# Mutating a nanobody against nucleoside 2-deoxyribosyltransferase

The target was nucleoside 2-deoxyribosyltransferase, an enzyme that moves deoxyribose between nucleobases. Its binding site consisted mostly of loops, rich in aromatic and acidic side chains, with a few residues supplied by helices.

Target sequence: MQKKIYIAGQFEYADDISSKMRELEKRGFLITHDWTKFESYQDDCVKMGKSAELDIDGVKNAEILICVMTDGEYEYRGTFTEIGCALGLGKKIIIINNNNNRESFCMTNCFYHHPAIIHVDSWEECLKLPCIFK

Starting nanobody: DVQLVESGGGVVQPGGSLRLSCVASGYISGKYAVGWYRQAPGKEREKVAHISSSNSTEYADSAKGRFTISRDESKNTVYLQMNSLRPEDTAAYYCRAIFSEYRTFYWGQGTLVTVSS

Co-folded model of the target and the binder:
């Protein structure tokens, strides 16, 4: 049975995240929604709402949420919304953060520290987890 | 609407330096990232440097140690300082502004850099 994954992260690194999605597909995983294939929605709340709908459907359909949180200065507001959804649904959640600095902005969010979340320091470590490693 | 205008390109000898500028104008709301890309004739466009919305910087291997990206927020300007230039750096250079909260980006028109004897 093909495991289903949603990858969350920062739009400005969408190219890197798209690469990670392609790597998981080569390993036999299904990416539930590829938000890196975007259309601009500046000043269009209807398009924003549709994007939010698709992103949440992606989380709902996934077994595993992977969050790429490697920018220590970014708030990850959208990612934490997706984390909240995944926590409420009992999904497996992995946060990737290679920053050991306690002043990392995303670590100031209380949901970052939810006890159900699996924390790894790198993409490579994420791939070695039993839930990912086949 | 945001417009990006690159400048500072030109012809230099190998080992020379150039400073490219990317000036953003128009409606600019919030923080944004900027990438510098280049495209040589017959080649695909490649990223050479990136400054994030939080001012973190990254460089392609071909640019590390030679190129420096920086931002002057008061002027809505991002610079690419290019040192120790090589003939392989000859290309059209483009800046790209990325607004993550709106999934929007803008390209500049390009500025030509030629490194030759």
């Amino acid at each position: 049975m093909q495991k289903k994954i949603y990858i969350a992260g920062q739009f400005e690194y969408a190219d890197d995240i798209s690469s990670k999605m392609r790597e998981l597909e080569k390993r036999g995983f299904l990416i539930t929604h590829d938000w890196t294939k975007f259309e601009s929605y500046q000043d269009d709340c209807v398009k924003m709402g549709k994007s939010a709908e698709l992103d949440i459907d992606g989380v709902k359909n996934a077994e595993i949420l992977i969050c790429v949180m490697t920018d220590g200065e970014y708030e990850y507001r959208g990612t934490f919304t997706e984390i909240g959804c995944a926590l409420g649904l009992g999904k497996k959640i992995i946060i990737i953060n290679n920053n050991n600095n306690r002043e990392s902005f995303c670590m100031t969010n209380c949901f970052y520290h939810h006890p159900a979340i699996i924390h790894v320091d790198s993409w490579e470590e994420c791939l070695k987890l039993p839930c990912i490693f086949k | 609407d945001v417009q990006l205008v690159e400048s500072g390109g030109g012809v230099v000898q190998p080992g020379g330096s150039l400073r490219l500028s990317c000036v953003a104008s128009g409606y600019i709301s919030g923080k944004y990232a900027v990438g510098w890309y280049r495209q040589a004739p017959g080649k695909e466009r490649e990223k050479v440097a990136h400054i994030s919305s939080s001012n973190s910087t990254e460089y392609a291997d071909s640019a590390k140690g030679r190129f420096t990206i920086s931002r002057d927020e008061s002027k809505n300007t991002v610079y690419l300082q290019m040192n120790s230039l090589r003939p392989e750096d000859t290309a059209a250079y483009y800046c790209r502004a990325i607004f993550s909260e709106y999934r929007t980006f803008y390209w500049g028109q390009g500025t030509l850099v030629t490194v030759s004897s």

All structures and binding outcomes described here were computed, not measured. Residues are numbered sequentially along each chain, without an antibody numbering scheme.

Initially, the nanobody's CDR1 and CDR2 loops met target E12, with CDR2 also reaching D71 and E73. CDR3 extended from target F11 toward M48 and D55.

## S to T at position 54, S to L at position 56

With these CDR2 mutations, the variant was expected to be a much stronger binder than the starting design. Binder T54 kept serine's hydrogen bond to target D71 and its packing on E73, while adding packing on D71. Threonine's extra methyl group may have improved the fit without sacrificing the hydroxyl. Binder L56, like the serine before it, only grazed D71. Both mutations were carried forward, their separate effects unknown.

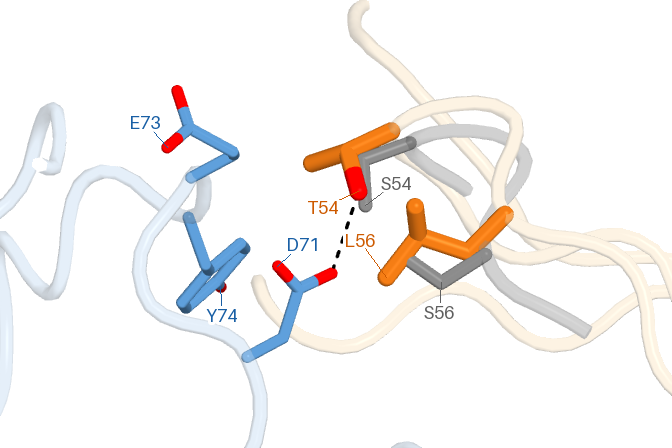
S to T at position 54 and S to L at position 56 near target D71, E73 and Y74, with old side chains gray, new ones orange and target residues blue. Dashes in these pictures mark polar contacts in a single prediction; the discussion ignores those that don't recur across predictions.

## S to H at position 52, S to L at position 53

This variant was expected to bind far more weakly than the best design so far, and it had no reliable modelled pose. Binder S52 had made little contact, but S53 had hydrogen-bonded to target Q10 and E12. Leucine has no hydroxyl to offer, and either larger side chain may have crowded CDR2.

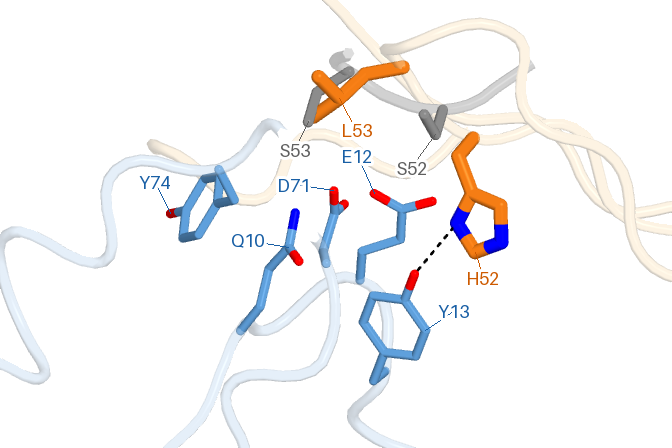
S to H at position 52 and S to L at position 53, with target Q10, E12, Y13 and D71.

## R to L at position 103, F to Y at position 105

A much weaker binder was expected from these CDR3 mutations, and its placement was uncertain. Binder R103 had packed against target F11 and W35, hydrogen-bonded to S51 and formed a salt bridge with D55. Leucine lacks arginine's reach and charge, a plausible explanation, although the hydroxyl added at binder position 105, beside target F11, could also have mattered.

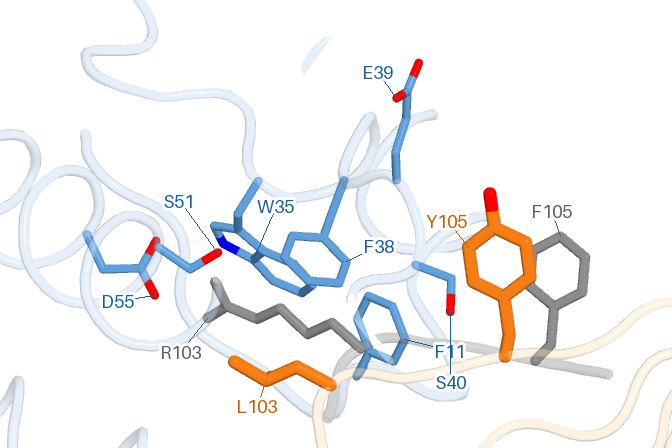
R to L at position 103 and F to Y at position 105, with target F11, W35, S51 and D55.

## S to A at position 100, E to R at position 101, F to H at position 105

Together, these mutations were expected to weaken binding. Binder A100 lost serine's hydrogen bond to the target E12 backbone. Reversing the charge at binder position 101 removed a salt bridge with target R77 and a hydrogen bond to Y74. Binder H105 rested on target F38 instead of F11. No single loss could be blamed.

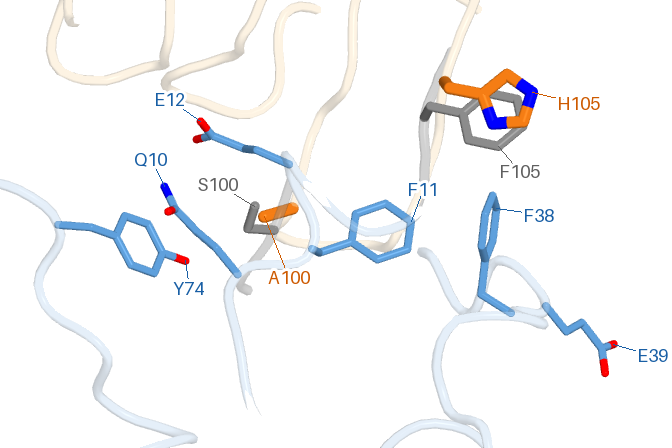
S to A at position 100 and F to H at position 105, with target F11, E12, F38 and Y74.

## T to Y at position 54, Y to M at position 102

The variant was expected to be a far weaker binder, with no dependable pose. Binder T54 had fitted against target D71 and E73, where a tyrosine ring may have been too bulky. Binder Y102 had packed on target Q42 and M48, but methionine's effect there could not be separated out.

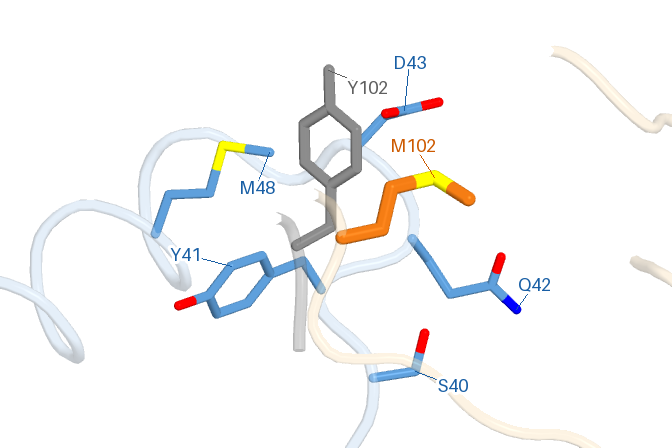
Y to M at position 102, with target S40, Q42 and M48.

## A to G at position 33, Y to L at position 102

Weaker binding was expected of this pair. In CDR1, glycine lacked the methyl group that binder A33 had set against target E12, which may have loosened the fit. Binder L102 gave up tyrosine's packing on target Q42 and M48, and its backbone hydrogen-bonded to Y41 instead of S40.

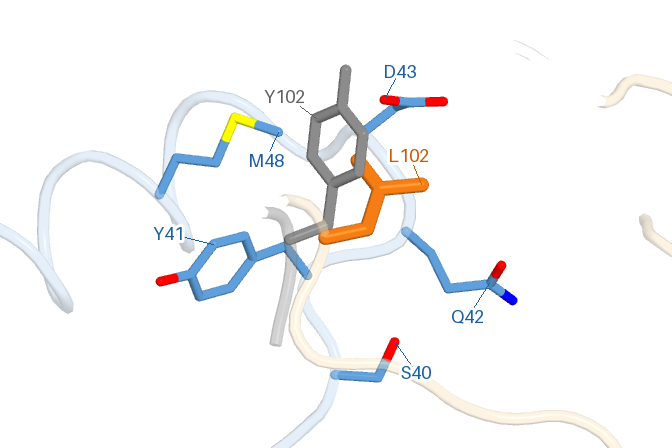
Y to L at position 102, with target S40, Y41, Q42 and M48.

## S to A at position 100, Y to L at position 102, F to Q at position 105

This combination was expected to be a stronger binder and became the best design so far. The pose shifted: binder A100 packed on target F11 and E12 without serine's hydrogen bond, L102 bonded backbone to backbone with target Y41, and Q105 lay against target F38 instead of F11. Binder R96 gained a salt bridge with target D15, and binder S52 a hydrogen bond to target D71.

Both A100 and L102 had appeared in variants predicted to be weaker, suggesting that their value depended on the accompanying mutations.

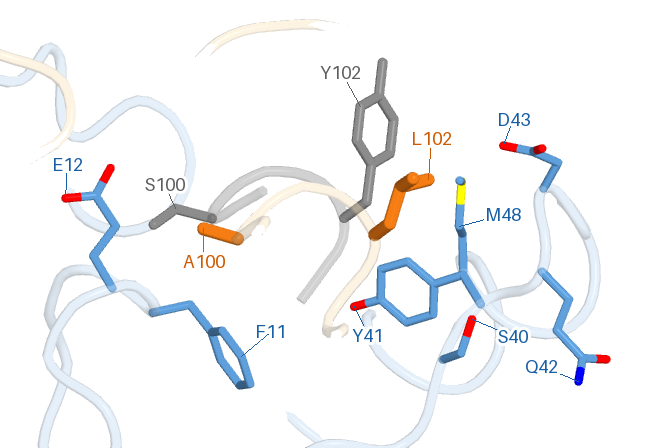
S to A at position 100 and Y to L at position 102, with target F11, E12, S40 and Y41.

## S to P at position 52, S to D at position 53

These mutations were expected to make a much weaker binder, which could not be placed reliably. Binder S52 and S53 had hydrogen-bonded to target D71 and E12, respectively. Proline removed one hydroxyl and may have distorted the loop, while aspartate probably brought negative charge too near target E12.

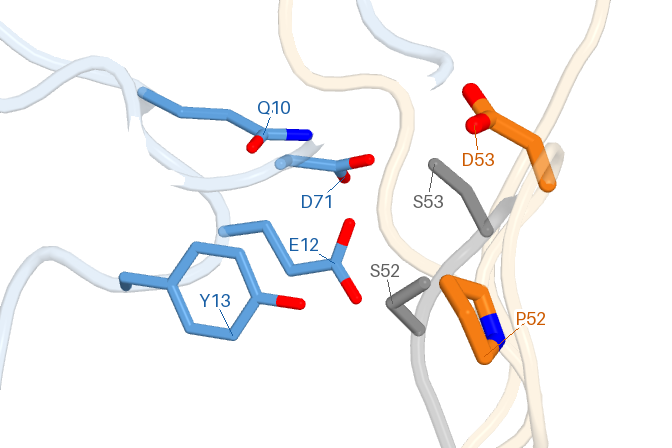
S to P at position 52 and S to D at position 53, with target E12 and D71.

## E to D at position 58, E to A at position 101

The resulting variant was expected to be a stronger binder, and both mutations were kept. Neither position made much contact before or after; binder E101 had already lost its salt bridge with target R77. Elsewhere, binder S52, I98 and L102 gained packing on target Y13, F11 and Y41, respectively. Trimming peripheral side chains may have let the loops settle, but the direct contacts did not explain the gain.

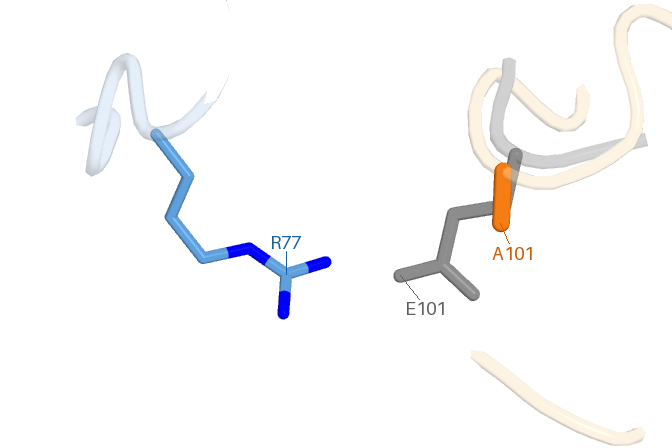
E to A at position 101, with target R77.

## D to E at position 58, I to M at position 98

Binding was expected to be weaker for this variant. The longer binder E58 packed on target Y13 but approached the similarly charged D16. Binder M98 kept contact with target F11 and E12 but lost F38. Repulsion, poorer packing or both may have been responsible.

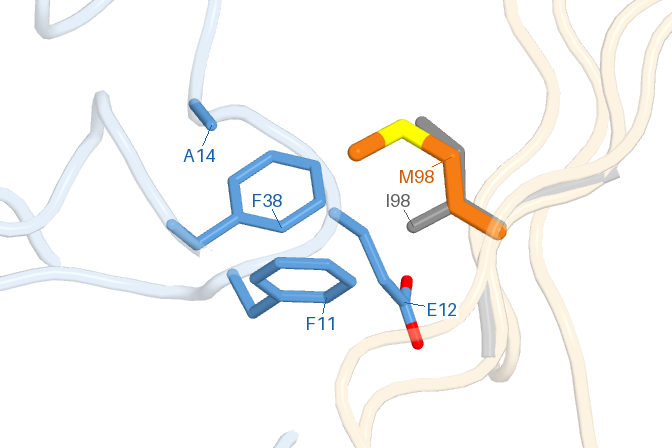
I to M at position 98, with target F11, E12 and F38.

## H to Y at position 50, A to K at position 100

Here the expectation was a far weaker binder, without a trustworthy pose. Binder H50 had rested against target Y13, and A100 against target F11. Both replacements were larger, and lysine added positive charge in the neighbourhood of target R77, so crowding or repulsion was possible.

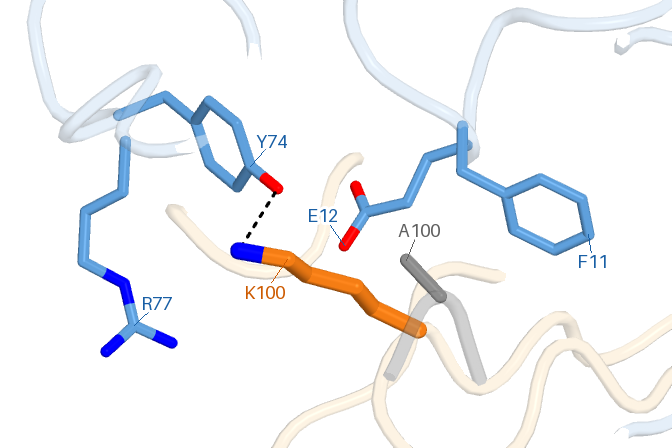
A to K at position 100, with target F11, E12, Y74 and R77.

## I to V at position 98, Q to K at position 105

This variant was expected to be a weaker binder. The shorter binder V98 still touched target F11 but lost E12 and F38. Binder K105 kept glutamine's contact with target F38 and added packing on F11 and a salt bridge with D15. Those gains apparently failed to offset the losses, which included binder L102's packing on target Y41.

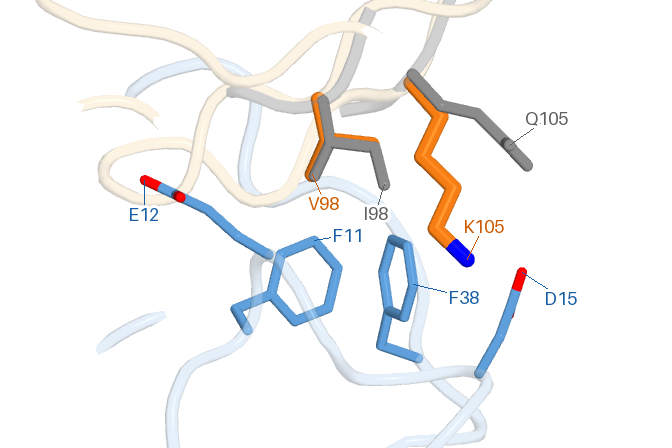
I to V at position 98 and Q to K at position 105, with target F11, E12, D15 and F38.

## S to K at position 52, T to S at position 54

A large drop in binding strength was expected from this pair. Binder K52 formed a salt bridge with target D16, but positions 52 and 54 both lost their hydrogen bonds to target D71, and binder L56 lost its packing there. Serine at position 54 had bonded to D71 in the starting design, so lysine may have helped dislodge the loop.

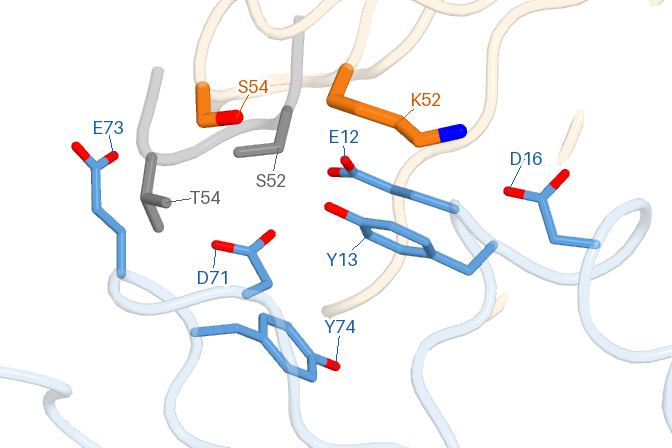
S to K at position 52 and T to S at position 54, with target Y13, D16, D71 and E73.

## L to F at position 56, D to Q at position 58, R to G at position 103

These mutations were expected to yield a much weaker binder, and no convincing pose emerged. Binder L56 had packed on target D71, while D58 had made little contact. Glycine erased the side chain with which binder R103 had engaged target F11, W35, Y41, S51 and D55. That was the likeliest cause, though it was not isolated.

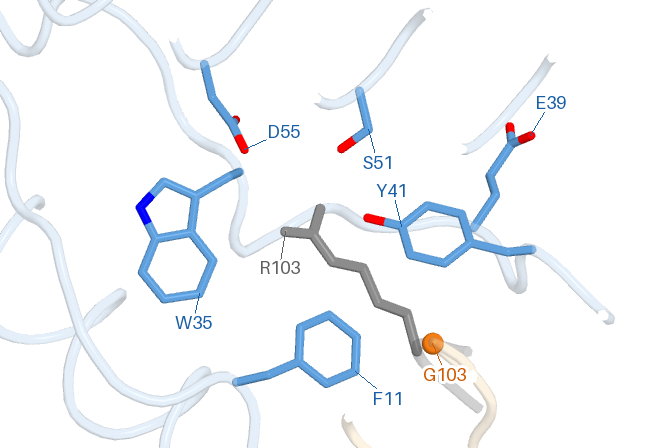
R to G at position 103, with target F11, W35, Y41, S51 and D55.

## T to D at position 54, T to N at position 104

This variant was expected to be a far weaker binder. Binder D54 still packed on target D71 and E73, but a like-charge encounter replaced threonine's hydrogen bond to D71, and binder S52 lost its bond to D71 too. Binder N104 hydrogen-bonded to target S40, where threonine had only packed, but this probably could not offset the repulsion.

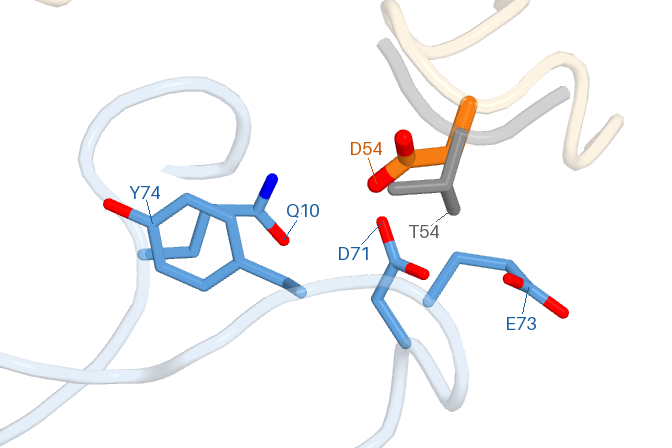
T to D at position 54, with target D71, E73 and Y74.

## What the predictions favored

The best design overall carried T54, L56, D58, A100, A101, L102 and Q105. It had a confidently modelled interface and was expected to be a much stronger binder than the starting nanobody.

Final nanobody: DVQLVESGGGVVQPGGSLRLSCVASGYISGKYAVGWYRQAPGKEREKVAHISSTNLTDYADSAKGRFTISRDESKNTVYLQMNSLRPEDTAAYYCRAIFAALRTQYWGQGTLVTVSS

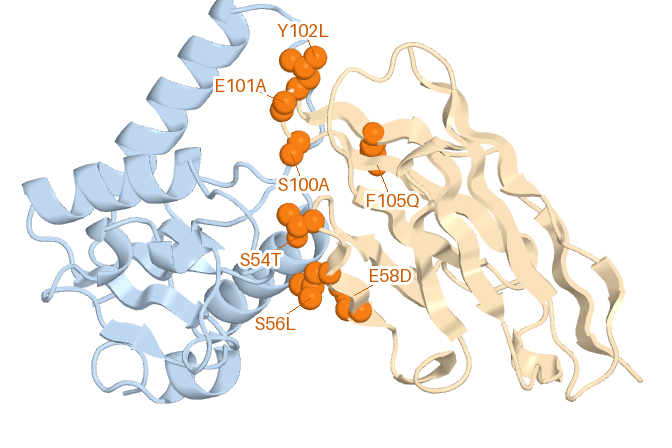
The final complex, with the target pale blue, the binder pale orange and side chains that differ from the start as orange spheres.

Because mutations always came in groups, each positional preference remains an inference. Against target E12 and D71, the predictions favored small hydroxyl-bearing side chains: binder S52, S53 and T54. Around target F11, E12 and F38, they favored compact nonpolar packing from binder A33, I98 and A100, with isoleucine preferred to valine or methionine. They also favored arginine at binder position 103, long enough to lie along target F11 and Y41 and pair with D55. Binder R96 paired with target D15, while L102 and Q105 met target Y41 and F38.

The predictions argued against bulky side chains at binder positions 52 to 54, negative charge close to target E12, D16 or D71, and giving up R103. Variants that gained a salt bridge while losing established packing or hydrogen bonds were also predicted to bind more weakly.